The starting design is an antibody Fv modelled against the AlpA family phage regulatory protein of Polymorphobacter glacialis. It sits mainly along one target helix, with the heavy chain supplying most of the contact. Every structure and binding verdict here is a prediction from a modelled interface, and none is measured.

Target: MNTAFDEGPRIYRAGQLYNVVGLKRNAIEQRMQQNDFPKPIILGPRSKGWLVHEVHSWLLERKAQRDATGQGHNPCPRPKARAG

Starting design: VH: EVQLVESGAEVKKPGASVKVSCKASGYTFTLYFIHWVRQAPGQRLEWMGWITGNLGIIKYSQKFQDRVTITRDTSASTAYMELSSLRSEDTAIYYCARLMYILRLDSTFTVTLALDYWGQGTLVTVSS VL: QSALTQPASVSGSPGQSITISCTGTSSDIGKYNSVSWFQQHPGKAPKLMLYDVSKRASGVSSRFSGSKSGNTASLTISGLQAEDEADYYCSSDGEGLRLVFGGGTKLTVL

Numbering runs sequentially along each chain, and binder residues are marked heavy or light. Heavy L31 rests on target H53 and S57, while heavy 52 to 55 hydrogen-bond to target E61. Heavy F33, W50 and Y101 and light L97 together cover target L60 and A64. This design is the first reference, and each variant is built on the reference of the moment.

Relative to the reference, heavy Y32→S and M100→D with light D93→L are predicted to strongly disfavor complex formation. Beforehand, heavy Y32 lies against target T3, heavy M100 grazes target N2, and light D93 has no steady partner. The variant cannot be placed reliably, so the cause stays open.

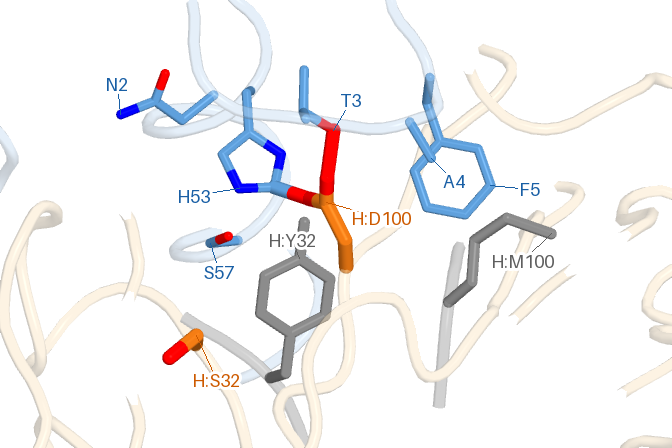
Heavy M100→D and Y32→S near target N2 and T3, with old side chains gray, new ones orange and target residues blue. Dashes in these pictures mark polar contacts in a single prediction; the discussion ignores those that don't recur across predictions.

With heavy L31→Y and L103→A, the complex is expected to form far less readily. One substitution adds bulk by target H53 and S57, and the other trims a leucine resting on target H56. No dependable pose emerges, and either could be responsible.

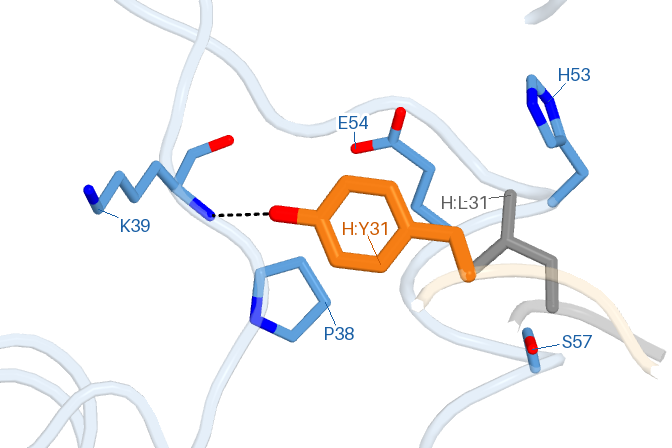
Heavy L31→Y beside target H53, E54 and S57.

Heavy T52→R, L55→N and G56→F sharply weaken predicted affinity. In the reference, heavy T52 and L55 both hydrogen-bond to target E61. Enlarging the threonine or replacing the flexible glycine may distort this loop, but the new pose is too uncertain to tell.

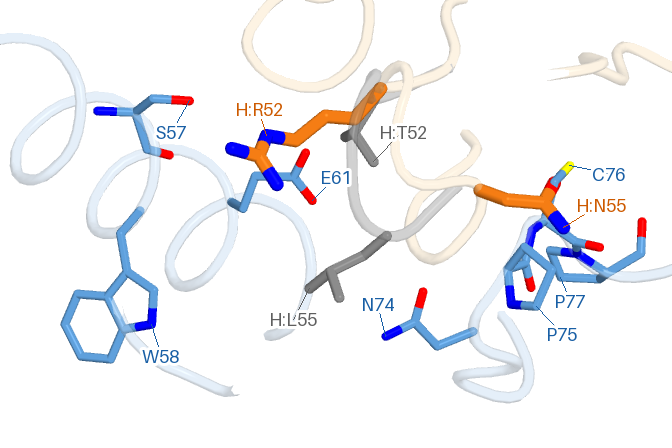
Heavy T52→R and L55→N, laid onto the reference pose, near target S57, W58 and E61.

For heavy F33→A, L103→H and L105→Y, the computed verdict is strongly unfavorable. The original side chains touch target L60 and A64, H56, and Y12 and V20, respectively. Lost hydrophobic packing is a plausible cause, though no trustworthy pose confirms it.

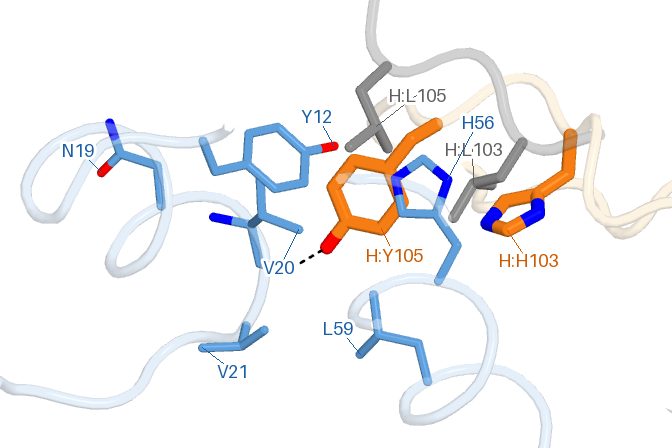
Heavy L105→Y and L103→H near target Y12, V20 and H56.

Swapping in light L97→R gives a weaker predicted binder. The leucine lies across target L60, K63 and A64. The variant's placement is unresolved, but a positive charge probably suits neither this nonpolar patch nor its lysine.

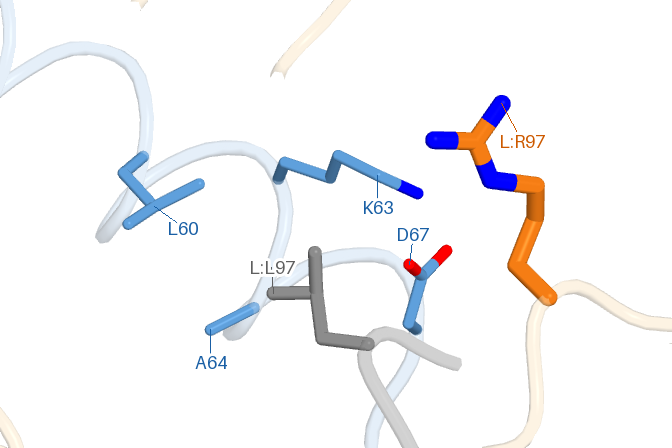
Light L97→R, laid onto the reference pose, beside target L60, K63 and A64.

Against the reference, heavy L31→N and R104→K seem to disfavor the modelled complex. No clear pose results. Heavy R104 has no regular contact to lose, so suspicion falls, without proof, on the polar replacement facing target H53 and S57.

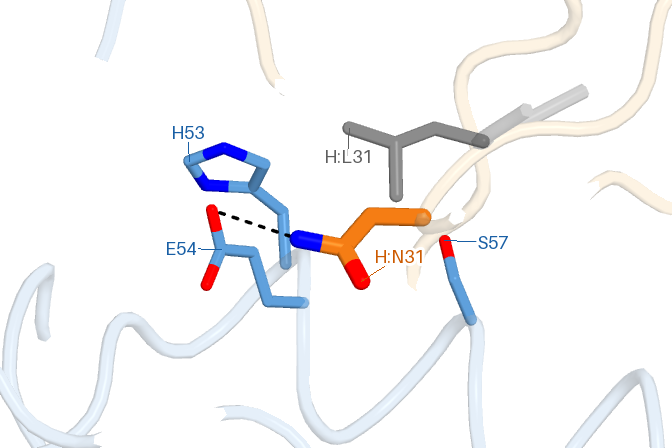
Heavy L31→N with target H53, E54 and S57.

If the binder takes heavy L31→D and L55→V, its complex is predicted to form much less readily. The leucines originally meet target H53, S57 and E61. Aspartate might be repelled by nearby target E54, although the variant settles nowhere convincingly and the valine may also contribute.

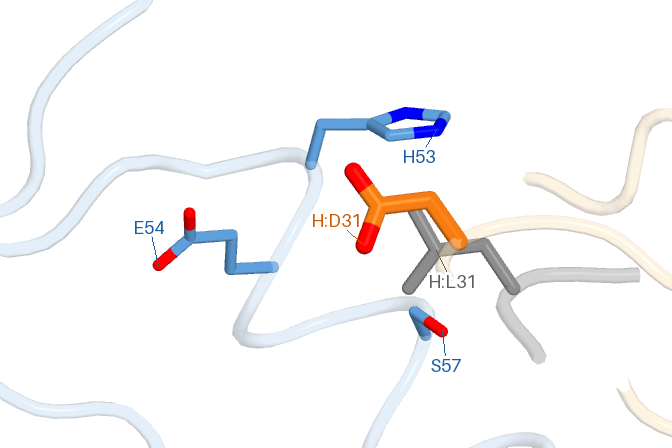
Heavy L31→D near target H53, E54 and S57.

Heavy L31→I alone lowers computed affinity. Isoleucine keeps the backbone hydrogen bond to target S57, but its packing moves from target H53 and S57 to H53 and E54. The binder shifts, and light L97 leaves target K63. Branching next to the backbone apparently fits less well here, even at equal size.

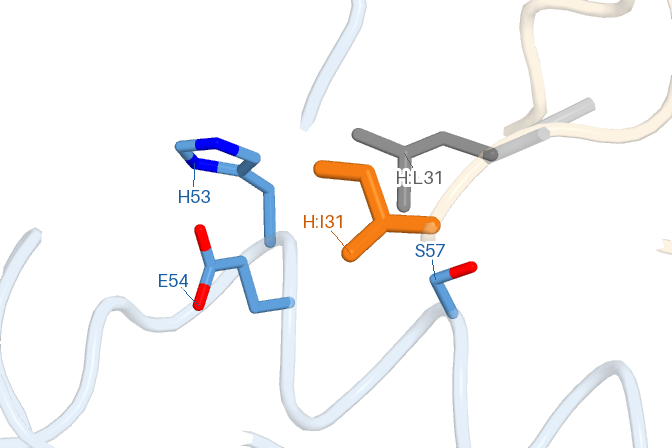
Heavy L31→I alongside target H53, E54 and S57.

On heavy L31→F, T52→S and L55→Y, the predicted verdict is unfavorable. Aromatic rings replace leucines that touch target H53, S57 and E61, and heavy 52 loses a methyl group. With the pose in doubt, contacts cannot explain the decline.

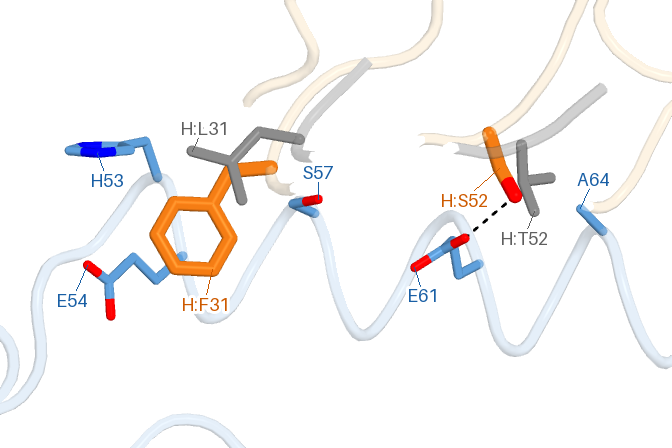
Heavy L31→F and T52→S near target H53, S57 and E61.

Introducing heavy N54→R and L55→K yields a stronger predicted binder. Previously both positions engage only target E61. Now heavy R54 forms salt bridges with target D36 and E61 and hydrogen-bonds to the backbone of target N35. Heavy K55 keeps the contacts with target E61 and also pairs with D36. Matching this acidic patch seems to outweigh two costs: heavy K55 sits near the positive target R62, and heavy T52 lets go of target E61. Both substitutions enter the reference.

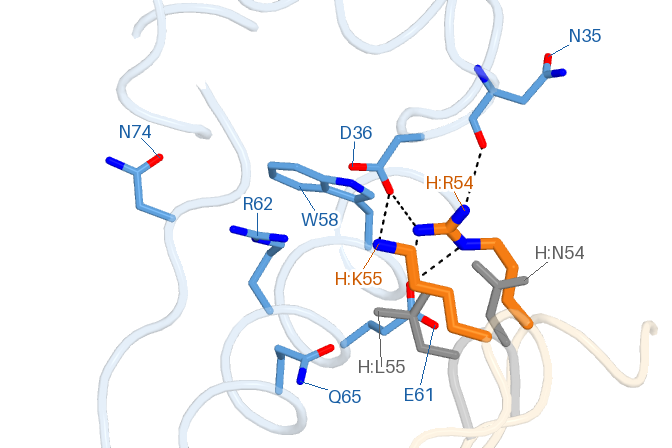
Heavy N54→R and L55→K among target N35, D36, E61 and R62.

Relative to this new reference, heavy Y101→F is predicted to favor complex formation. Removing the hydroxyl costs a hydrogen bond to target H53, yet the ring still lies against target H53, H56, S57 and L60. As the binder resettles, heavy T52 regains its hydrogen bond to target E61, and the heavy L103 backbone gains one to target H56. The plain ring may allow better seating overall, and it is carried forward.

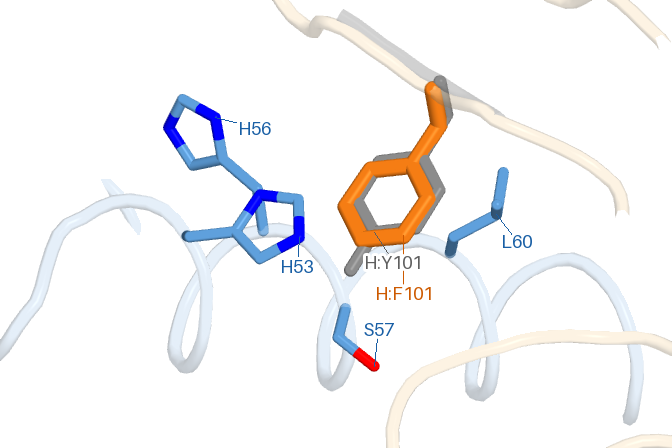
Heavy Y101→F, with the old binder laid onto the new pose, beside target H53, H56, S57 and L60.

With heavy L31→T and I102→K plus light L97→V, the complex is expected to form far less readily. Heavy K102 gains a salt bridge to target E7, where isoleucine has no lasting contact. However, heavy T31 loses the packing on target E54 and S57, keeping only its backbone hydrogen bond. Light V97 withdraws from target L60 and A64 and merely brushes K63. The new charge pair apparently cannot repay two shortened side chains.

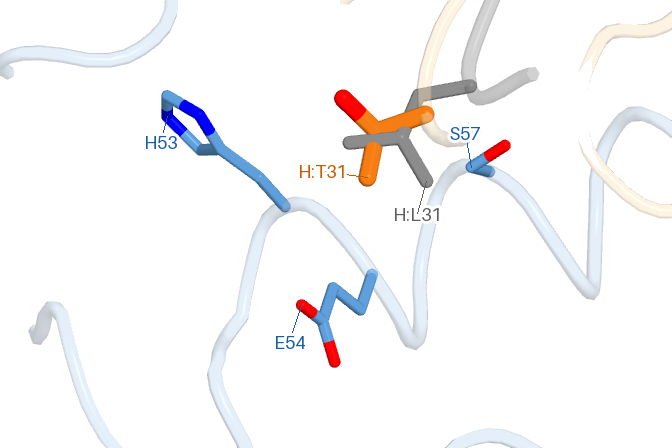
Heavy L31→T by target H53, E54 and S57.

Heavy I58→T with light G96→A and L97→M improves predicted affinity. Light A96 rests against target D67, which glycine only skims. Light M97 covers target L60, K63 and A64 as leucine does, and heavy 58 remains at the fringe of target A68. The added methyl or the more flexible methionine may tighten the fit, but neither is tested alone. All three join the reference.

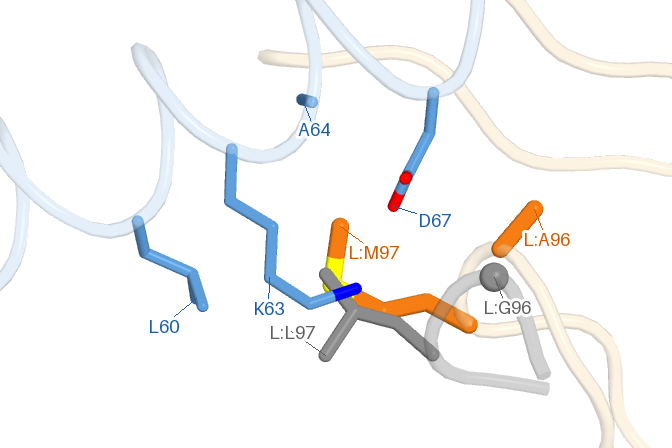
Light L97→M and G96→A against target L60, K63, A64 and D67.

For light A96→G and R98→A, the computed verdict is about neutral. Light 96 loosens from target D67, light 98 has no consistent contact either way, and heavy L105 picks up target H56. This suggests the methyl at light 96 is dispensable, unless the other substitution compensates. The reference stands.

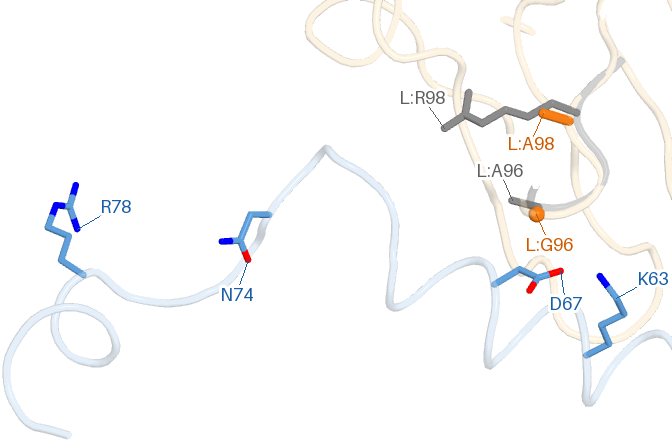
Light A96→G and R98→A with target K63, D67, N74 and R78.

Swapping in heavy R54→G and F101→Y leaves a weaker predicted binder. Glycine gives up the salt bridges to target D36 and E61 and the bond to N35, offering only a backbone hydrogen bond to E61. Tyrosine again hydrogen-bonds to target H53 but stops packing against it, and heavy L113 loses target L60. Both substitutions plausibly contribute.

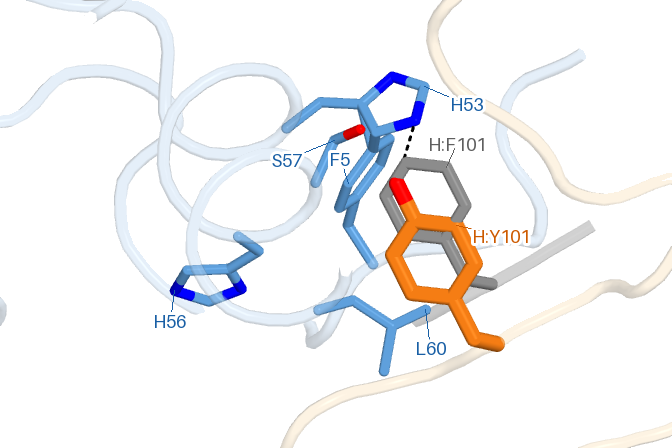
Heavy F101→Y near target H53, H56, S57 and L60.

Compared with the reference, heavy W50→E seems to strongly disfavor the modelled complex. Tryptophan presses on target A64, whereas glutamate finds no stable partner. The binder moves, breaking hydrogen bonds from heavy R54 and K59 to the backbones of target N35 and D67, respectively, and parting light A96 from target D67. The large ring probably positions the surrounding interface.

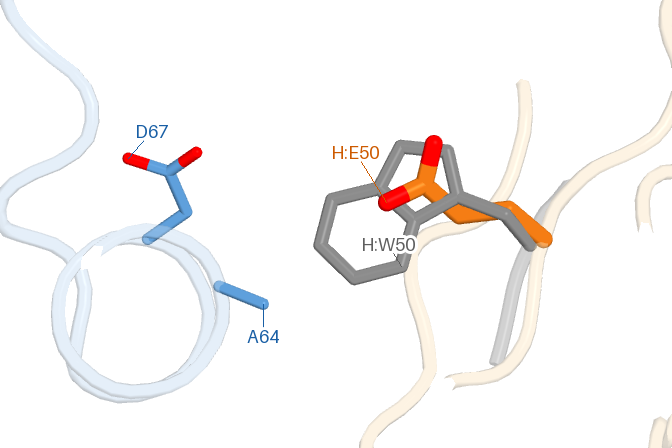
Heavy W50→E beside target A64 and D67.

If the binder takes heavy L105→F, its complex is predicted to form about as readily. The ring keeps target V20 and also reaches H56 and L59, while heavy T52 loses its packing on target E61. Gain and loss may cancel, and the substitution is not kept.

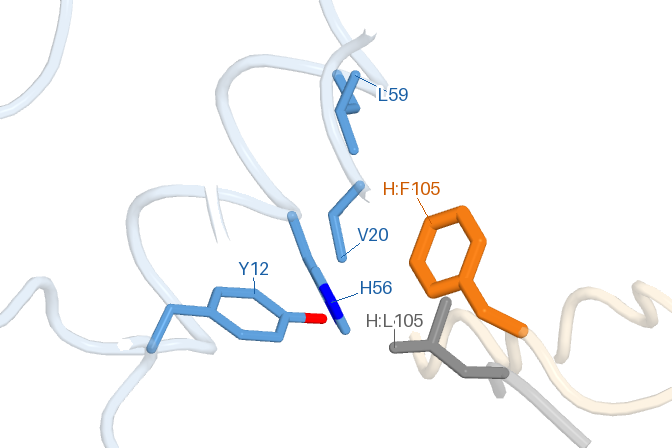
Heavy L105→F among target Y12, V20, H56 and L59.

The best design carries heavy N54→R, L55→K, I58→T and Y101→F with light G96→A and L97→M. Its interface is confidently modelled, and its predicted binding is far better than that of the starting design.

Final design: VH: EVQLVESGAEVKKPGASVKVSCKASGYTFTLYFIHWVRQAPGQRLEWMGWITGRKGITKYSQKFQDRVTITRDTSASTAYMELSSLRSEDTAIYYCARLMFILRLDSTFTVTLALDYWGQGTLVTVSS VL: QSALTQPASVSGSPGQSITISCTGTSSDIGKYNSVSWFQQHPGKAPKLMLYDVSKRASGVSSRFSGSKSGNTASLTISGLQAEDEADYYCSSDGEAMRLVFGGGTKLTVL

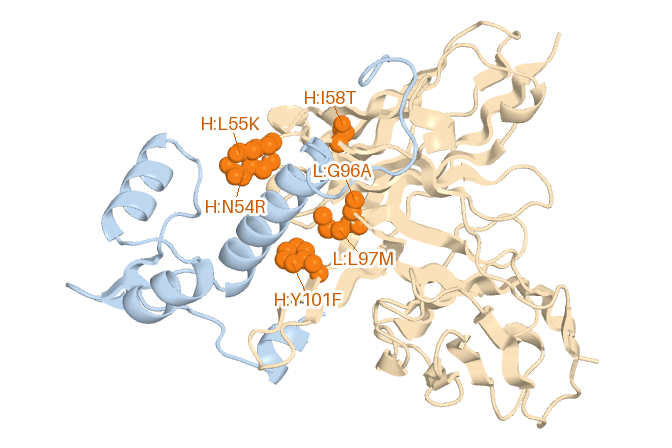
The whole final complex, with the target pale blue, the binder pale orange and side chains that differ from the start as orange spheres.

Against this target, the predictions favor nonpolar cover along the helix from H53 to A64, with positive charge facing D36 and E61. The clearest single-position evidence supports tryptophan at heavy 50 over target A64, phenylalanine at heavy 101 against target H53, H56, S57 and L60, and leucine at heavy 31 beside target S57. Arginine and lysine at heavy 54 and 55 are favored as a pair. Light 97 appears to need a long, uncharged side chain such as leucine or methionine, while heavy 105 accepts leucine or phenylalanine.

The predictions argue against glutamate at heavy 50, arginine at light 97 and replacing heavy L31, since every variant that alters this leucine fares worse, though usually alongside other substitutions. An added salt bridge or wider contact does not by itself promise a gain when packing elsewhere is lost.